Scientist: The target is a DUF934 domain-containing protein from Cellvibrionales, and the stretch used here may be just one domain of it: MPKLIKNNAAQDNSWVTIADQEGLAKADLANGKYLVPLELWQQNTELHNANIGVWLNGDTNPSLLTQQLKSAPAIAIEFSAFADGRGFSLARILREDCDFSGELQATGEYMQDQLYYLKRCGFDAFAVPDDANIDSMLASLQDFTNNYQASHDEPRPLFRRR
The starting binder is an 80-residue minibinder: MLREEIEEELREIAKEVIEKAEEYGPENLSLEILMGMFVGMARKFFEENGYDLEDEEYREIYEEAKESFEKFAETYLEYQ

Co-folded model of the target and the binder:
Amino acid sequence: MPKLIKNNAAQDNSWVTIADQEGLAKADLANGKYLVPLELWQQNTELHNANIGVWLNGDTNPSLLTQQLKSAPAIAIEFSAFADGRGFSLARILREDCDFSGELQATGEYMQDQLYYLKRCGFDAFAVPDDANIDSMLASLQDFTNNYQASHDEPRPLFRRR
Amino acid sequence: MLREEIEEELREIAKEVIEKAEEYGPENLSLEILMGMFVGMARKFFEENGYDLEDEEYREIYEEAKESFEKFAETYLEYQ
Repeated sequence: MPKLIKNNAAQDNSWVTIADQEGLAKADLANGKYLVPLELWQQNTELHNANIGVWLNGDTNPSLLTQQLKSAPAIAIEFSAFADGRGFSLARILREDCDFSGELQATGEYMQDQLYYLKRCGFDAFAVPDDANIDSMLASLQDFTNNYQASHDEPRPLFRRR
Repeated sequence: MLREEIEEELREIAKEVIEKAEEYGPENLSLEILMGMFVGMARKFFEENGYDLEDEEYREIYEEAKESFEKFAETYLEYQ
């Protein structure tokens, strides 16, 4: 059973990802919870309901992120294995520019050590790999002392552009 | 496993993070983005080379690199 970490606890991840138009046409949308690619969601207003969320990845054009997304119950951003910073940036755009307040899920290839920074970019749900240590992930999200303390007392370093 | 060699690779990772982040546009950068990218790439590097963070020396190197990059990133963002 796929797991999701949300609200400082593990729960079942009931979201099923739809990959394309063919998958959308075959899905039993009345009986389940689905994540649909952004452009398909935008093109099909009948999908705008509590059981249909939106799926993005790092290749998503940021200009497609509009206030319309506030109505989505969840948005998932899928990451590559190489710490694709585009996913972090899309999350920030959703929270700051689109005022999205729903569930924002990180999925795909991310490392446990990134969880704090993902959370600070706006993620509040984390898809758990089947063999991951859930307790360890929860501890990482709860223990901000594992991150370097920001030195707000420290003056700005003297470094300049080269 | 020479400490200096690991530290040099982590500095190359830091340069790669900045180069990739600049491709996103300066208005889309934040400390959280830069740190998330650095941590992901650094941890992948450690895993690929068998540098287990349960080993105290590897953990020290990793944590020092995170702190150093964080301070650099704060300055970098302030003067953009």
Nothing here was measured at the bench: the structures and the binding outcomes are all computed predictions.

Scientist: The first mutant is S30I/E60R. S30 sits in the loop before the binder's helix 2 and packs against the target's R92; E60, on helix 3, has no steady contact with the target. Is this pair likely to hurt the interaction?

Colleague: No, it should help, and by a large margin in the predictions. I30 still packs on the target's R92, while the binder shifts so that its E27 reaches the target's S89 and its I33 reaches G85. Isoleucine probably offers R92 more nonpolar surface than serine could. R60 touches nothing steadily, but the two mutations were not separated. Both are carried forward.

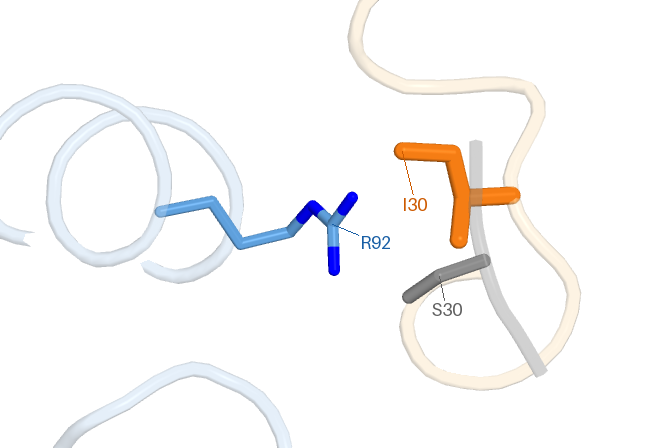
Close-up of S30I beside the target's R92, with the old side chain in gray, the new one in orange and the target in blue. Dashes in these pictures mark polar contacts in a single prediction; only those that persist from model to model count as bonds in the text.

Scientist: Next is E27F/E47Y/Y62R/E67Y. In the incumbent, loop residue E27 packs on the target's S89, E47 on helix 2 packs on M111, and Y62 on helix 3 hydrogen-bonds to D113. E67, also on helix 3, has no steady contact. Would this mutant be worse or better at binding?

Colleague: Worse, according to the model, so the incumbent stays. The contacts don't make the reason obvious. F27 packs on the target's P62, S89 and I93, and its backbone hydrogen-bonds to S89. R62 forms a salt bridge with D113, and Y67 finds S151. On the other side of the ledger, Y47 loses M111, which may be part of the cost. More contacts do not guarantee a better prediction.

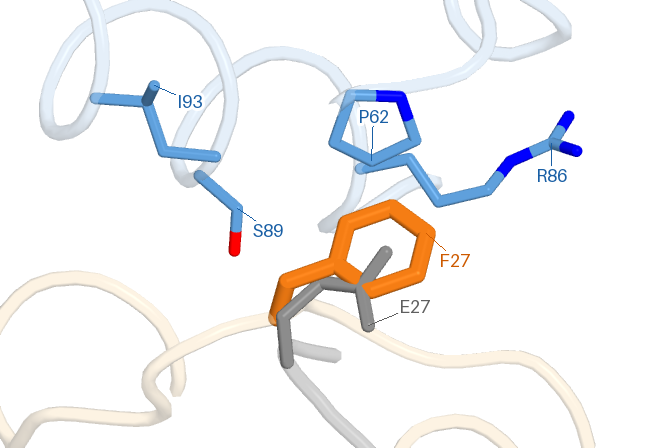
Close-up of E27F, with the target's P62, R86, S89 and I93.

Scientist: Take K20P/I33D on the incumbent. K20 is on helix 1 without a steady target contact. I33, on helix 2, packs on the target's G85, F88, S89 and R92. Does this mutant bind less or more avidly than the incumbent?

Colleague: Less avidly, by a wide margin, in the predictions. The model no longer settles on a trustworthy placement, so there are no new contacts to interpret. One plausible reason is that aspartate puts a negative charge where a nonpolar side chain had been packing. Proline in a helix could also be at fault, and the pair can't be untangled. The incumbent is unchanged.

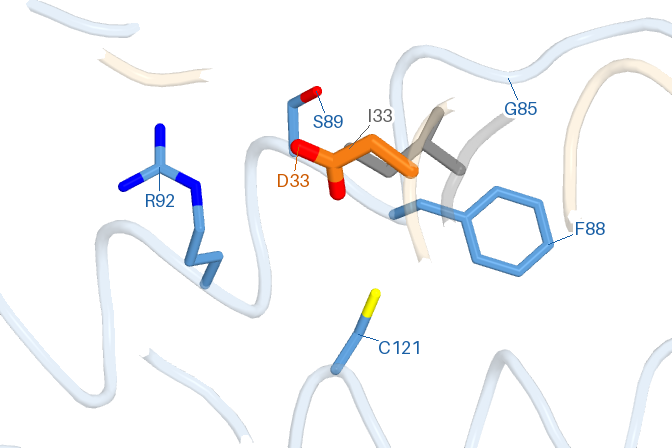
Close-up of I33D, with the target's G85, F88, S89, R92 and C121.

Scientist: Now N28F/I33T. N28, in the loop before helix 2, only grazes the target's G85, R86 and S89, and I33 has the packing you just heard. What outcome for binding do you anticipate?

Colleague: An improvement in predicted binding, so both mutations join the incumbent. F28 packs on the target's P62, R86 and S89. T33 keeps G85 and hydrogen-bonds to S89, both to its side chain and to its backbone. With the binder shifted, E27's backbone also bonds to S89, and E32 gains a salt bridge with R92. Some packing is lost elsewhere, including Y24 on G85. The likely gain is an aromatic ring on the surface plus a small hydroxyl that suits polar S89, though neither mutation was tested alone.

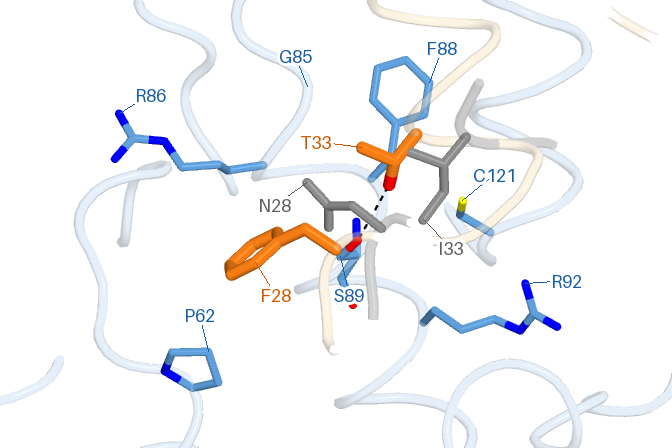
Close-up of I33T and N28F, with the target's P62, G85, R86, F88, S89, R92 and C121.

Scientist: The next mutant is M35D/M41W/R43Q/Y79F. The first three are on helix 2: M35 packs on the target's Y117, M41 on A83, and R43 packs on M111 while holding a salt bridge with D113. Y79, on helix 3, just brushes R162. Does the mutant gain or lose affinity?

Colleague: It loses a great deal of predicted affinity, and the incumbent stands. Yet most contacts survive. D35 still packs on the target's Y117, W41 packs on A83 and adds a hydrogen bond to its backbone, and Q43 keeps M111 and hydrogen-bonds to D113. F79 loses its slight touch. A likely contributor is the loss of R43's positive charge opposite D113, but the binder's R59 picks up a salt bridge there, so the size of the drop remains largely unexplained.

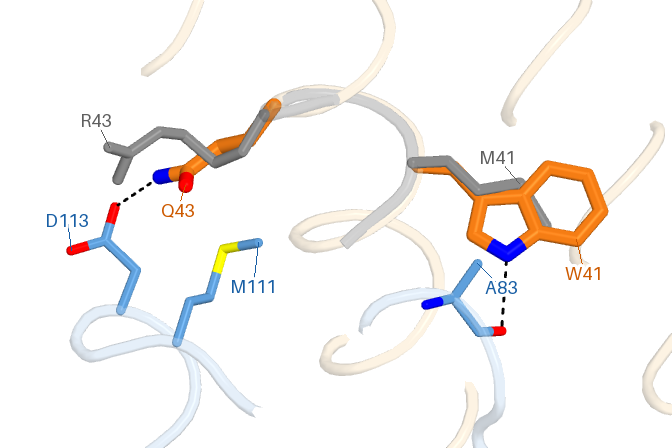
Close-up of R43Q and M41W, with the target's A83, M111 and D113.

Scientist: Consider F28L/T33Y/E78Q/Q80N. F28 packs on the target's P62, R86 and S89; T33 packs on G85 and makes its two hydrogen bonds to S89. E78 brushes R162, and Q80, near the C-terminus, has no steady contact. Is this likely to hurt the interaction?

Colleague: Yes, it is predicted to bind worse, so none of it is kept. L28 holds on to the target's P62 and gains a backbone hydrogen bond to S89, but no longer packs on R86. Y33 packs on G85 and R86 without either of threonine's hydrogen bonds. Losing those bonds is a reasonable explanation, though F28L came along with it. Q78 and N80 make no steady contact.

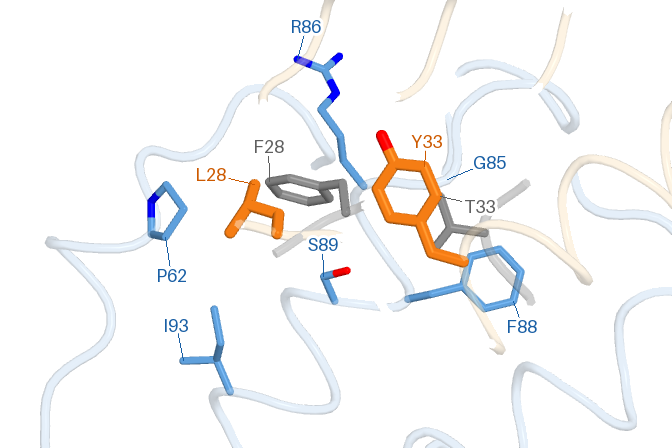
Close-up of T33Y and F28L, with the target's P62, G85, R86, F88, S89 and I93.

Scientist: What about F28Y/E74R? F28 has the contacts just described, and E74 on helix 3 has no steady one. Hypothetically, does that make the binder worse or better?

Colleague: Neither; the prediction is about the same, and the incumbent is retained. Y28 packs on the same three target residues, P62, R86 and S89. That fits the idea that an aromatic ring is what matters here, with the extra hydroxyl tolerated. R74 ends up near the target's R120, a like charge, with no visible penalty overall.

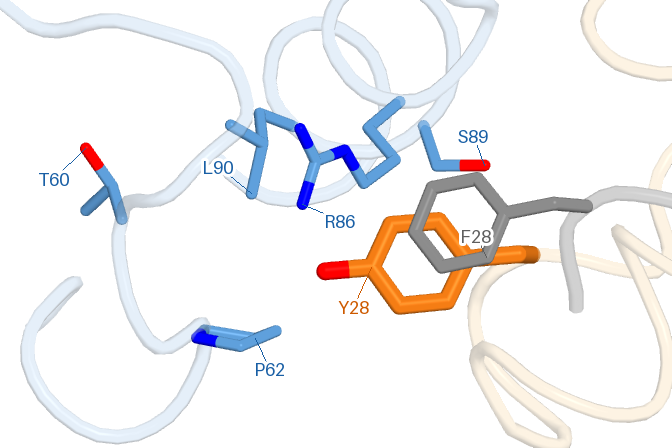
Close-up of F28Y, with the target's T60, P62, R86, S89 and L90.

Scientist: Y24I/Q80E next. Y24, on helix 1, packs on the target's R86, and Q80 has no steady contact. Does this mutant bind less or more avidly than the incumbent?

Colleague: Less avidly, the predictions say, so Y24 and Q80 remain. I24 still packs on the target's R86, but the binder shifts and its I30 loses S89. Isoleucine probably makes a poorer partner for a positively charged arginine than an aromatic ring does. E80 touches nothing steadily.

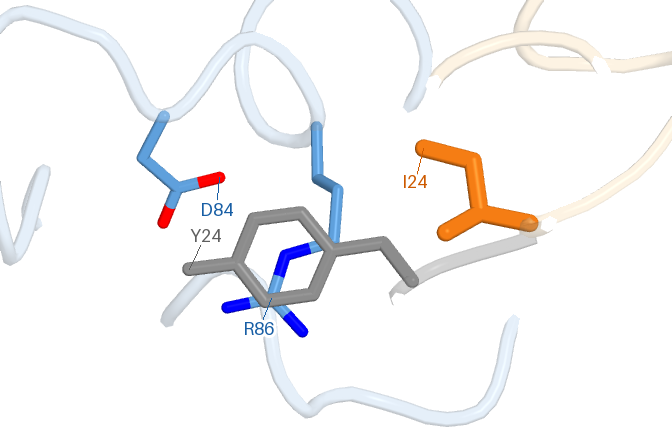
Close-up of Y24I, with the target's D84 and R86.

Scientist: And Y24K/F28H/E78K/Y79F? Y24 packs on the target's R86, F28 on P62, R86 and S89, while E78 and Y79 only brush R162. What outcome do you anticipate?

Colleague: A decline in predicted binding, leaving the incumbent in place. K24 still packs on the target's R86 but sets positive charge against positive charge, which is probably unfavorable. H28 hydrogen-bonds to S89 and packs on S89 and R86, but gives up P62. The E27 backbone bond to S89 and I30's packing there also vanish. K78 and F79 have no steady contact. The four mutations can't be ranked by blame.

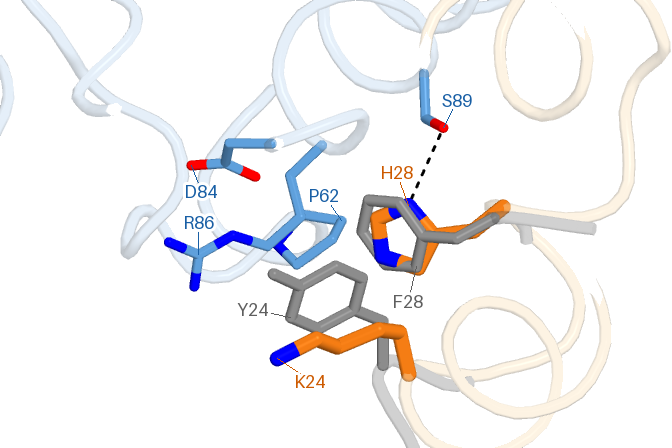
Close-up of F28H and Y24K, with the target's P62, D84, R86 and S89.

Scientist: Then F28D/T33D, which changes the two residues that meet the target's S89: F28, also on P62 and R86, and T33, also on G85. Does the mutant gain or lose affinity?

Colleague: It loses affinity, and heavily, in the predictions; the incumbent holds. D28 barely reaches the target's S89. D33 still packs on G85 and S89 and bonds to S89's backbone, but the bond to S89's side chain is gone. The simplest inference is that a small, charged aspartate cannot replace the phenylalanine's nonpolar packing. New touches elsewhere, such as the binder's E32 on F88, don't compensate.

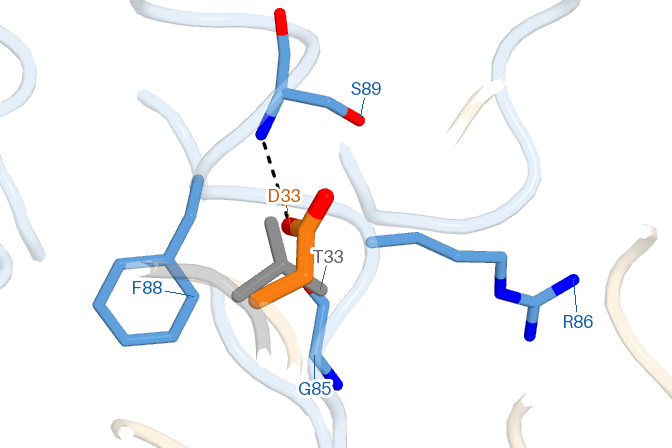
Close-up of T33D, with the target's G85, R86, F88 and S89.

Scientist: Try E32I/T33Y. E32, on helix 2, has salt bridges with the target's R92 and R120 and packs on Y117, R120 and C121. T33 has its packing on G85 and its bonds to S89. Is this likely to hurt the interaction?

Colleague: Yes, very much so by the model's estimate, so E32 and T33 stay. I32 packs on the target's R120 and C121 but has no charge to pair with either arginine, the likeliest reason for the loss. Y33 packs on F88, S89, R92 and C121, yet makes no hydrogen bond. Because both changed together, the damage can't be divided between them.

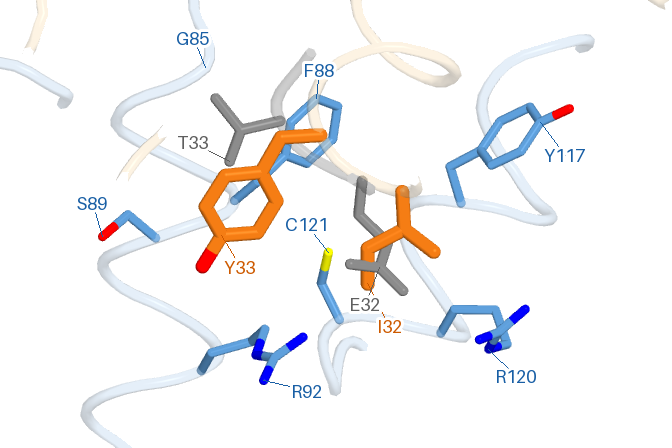
Close-up of E32I and T33Y, with the target's G85, F88, S89, R92, Y117, R120 and C121.

Scientist: Next, Y24W/G40A/E70K/T75E. Y24 packs on the target's R86. G40, on helix 2, grazes F82, A83 and Q114. On helix 3, E70 grazes Y117 and T75 has no steady contact. Would this be worse or better at binding?

Colleague: Better, in the predictions, and all four mutations are carried forward. W24 packs on the target's D84 as well as R86, and A40 packs on F82, M111 and Q114. K44 gains M111, while V39 loses Q114. The larger aromatic and the added methyl group probably supply more packing surface. K70 still only grazes Y117, and E75 touches nothing steadily, but no test isolates any of the four.

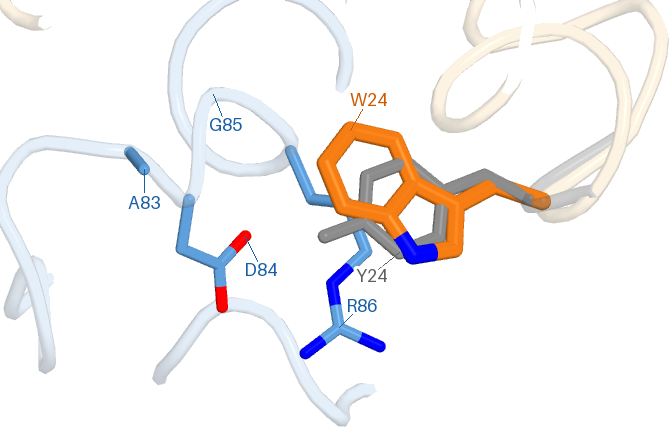
Close-up of Y24W, with the target's A83, D84, G85 and R86.

Scientist: With that as the incumbent, consider E32A/M37I. E32 has its two salt bridges and its packing on the target's Y117, R120 and C121; M37, also on helix 2, packs on G85. Does the mutant bind less or more avidly?

Colleague: Less avidly, as modelled, so neither mutation is kept. A32 packs only on the target's Y117. I37 keeps G85 and adds A83, so its contacts show no obvious harm. Loss of the negative charge facing two arginines is the likelier cause, though the pair was not split.

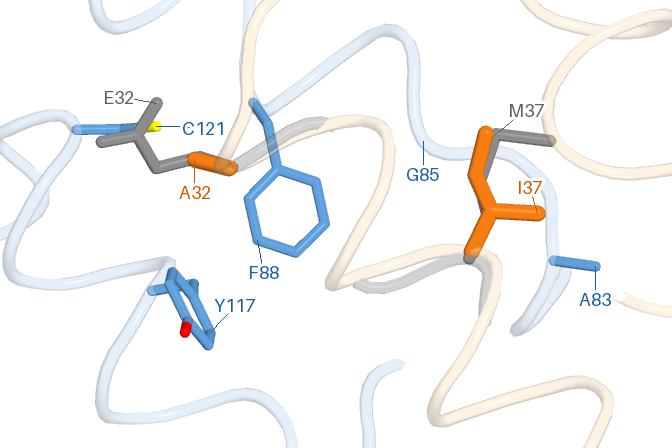
Close-up of E32A and M37I, the old binder laid onto the new pose, with the target's A83, G85, F88, Y117 and C121.

Scientist: Now four changes along helix 2: E32Y/T33S/M35Y/G36H. You know E32 and T33. M35 packs on the target's Y117, and G36's backbone hydrogen-bonds to Q114. What outcome do you anticipate?

Colleague: A steep decline in predicted binding, and the incumbent remains. The model gives no placement reliable enough to read, so contacts can't explain the result. Swapping glycine for bulky histidine where the backbone meets the target may crowd the interface, but any of the four could be responsible.

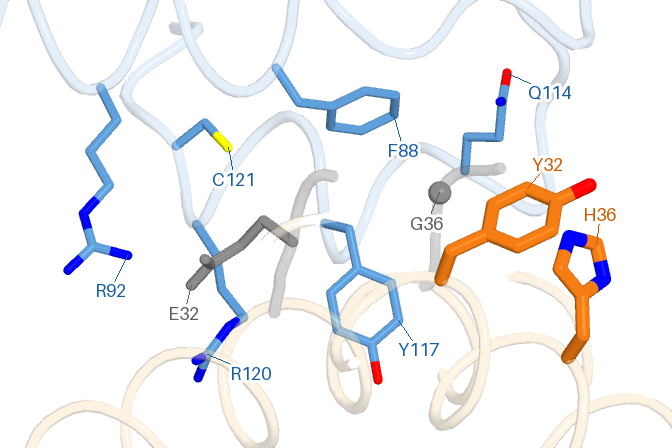
Close-up of E32Y and G36H, the variant laid onto the earlier design's pose, with the target's F88, R92, Q114, Y117, R120 and C121.

Scientist: And E32K/A40P? E32 has the salt bridges to the target's R92 and R120, and A40 packs on F82, M111 and Q114. Does this mutant gain or lose affinity?

Colleague: It loses a lot of predicted affinity, so both residues stay as they were. K32 still packs on the target's R120 and C121, but now places positive charge near R120, which probably repels it. P40 keeps all of A40's contacts, though proline is a poor fit within a helix, so its share of the loss is unclear.

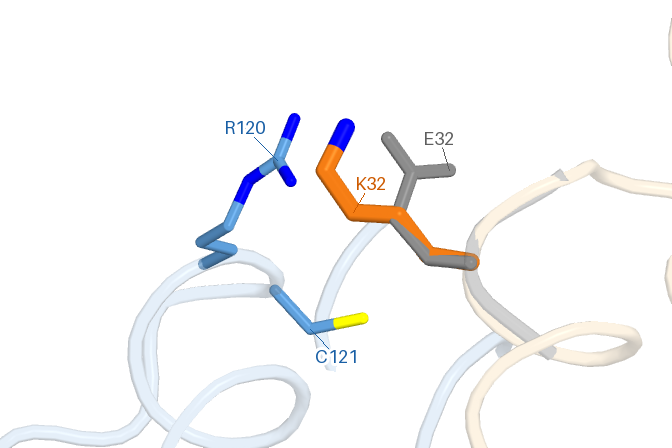
Close-up of E32K, the old binder laid onto the new pose, with the target's R120 and C121.

Scientist: Which design stands at the end?

Colleague: The Y24W/G40A/E70K/T75E mutant, which also carries S30I, E60R, N28F and I33T. It is predicted to bind far better than the starting design, with a confidently modelled interface: MLREEIEEELREIAKEVIEKAEEWGPEFLILETLMGMFVAMARKFFEENGYDLEDEEYRRIYEEAKESFKKFAEEYLEYQ

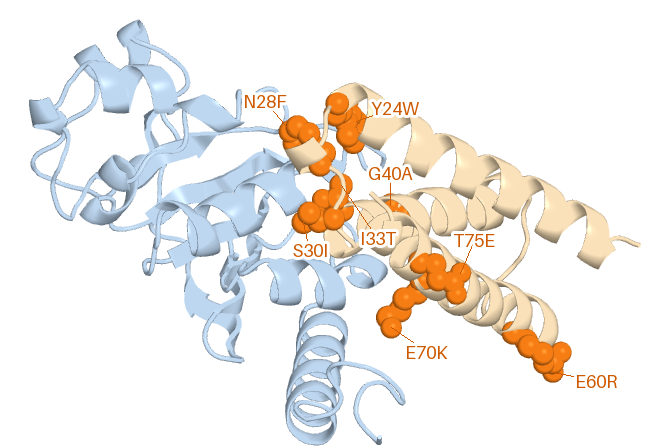
The whole final complex, with the target in pale blue, the binder in pale orange and the side chains that differ from the start as orange spheres.

Scientist: So what does this target want from a binder?

Colleague: The predictions favor a binder whose loop and second helix carry most of the interface, with helix 1 helping at one edge. Position 28 wants an aromatic ring against the target's P62, R86 and S89: phenylalanine and tyrosine come out level, while mutants with leucine, histidine or aspartate there do worse. Position 24 also favors a large aromatic over R86, with tryptophan in the best design and isoleucine or lysine only in weaker ones. Isoleucine at 30 suits R92.

Position 33 favors a small side chain that can hydrogen-bond to S89. Threonine does this; tyrosine and aspartate appear only in losing mutants, as does serine, though serine came with three other changes. Position 32 wants a negative charge facing R92 and R120. Alanine, isoleucine, tyrosine and lysine all accompany losses, never alone, so the pattern is suggestive rather than proven.

Farther along helix 2, keeping M35 near Y117, G36 near Q114, a small alanine at 40 and R43 paired with D113 is the cautious choice, since the evidence there comes from combined mutations. What to avoid is positive charge near R86 or R120, aspartate at 28 or 33, and probably proline inside the helices. And a longer list of contacts is no promise of stronger predicted binding.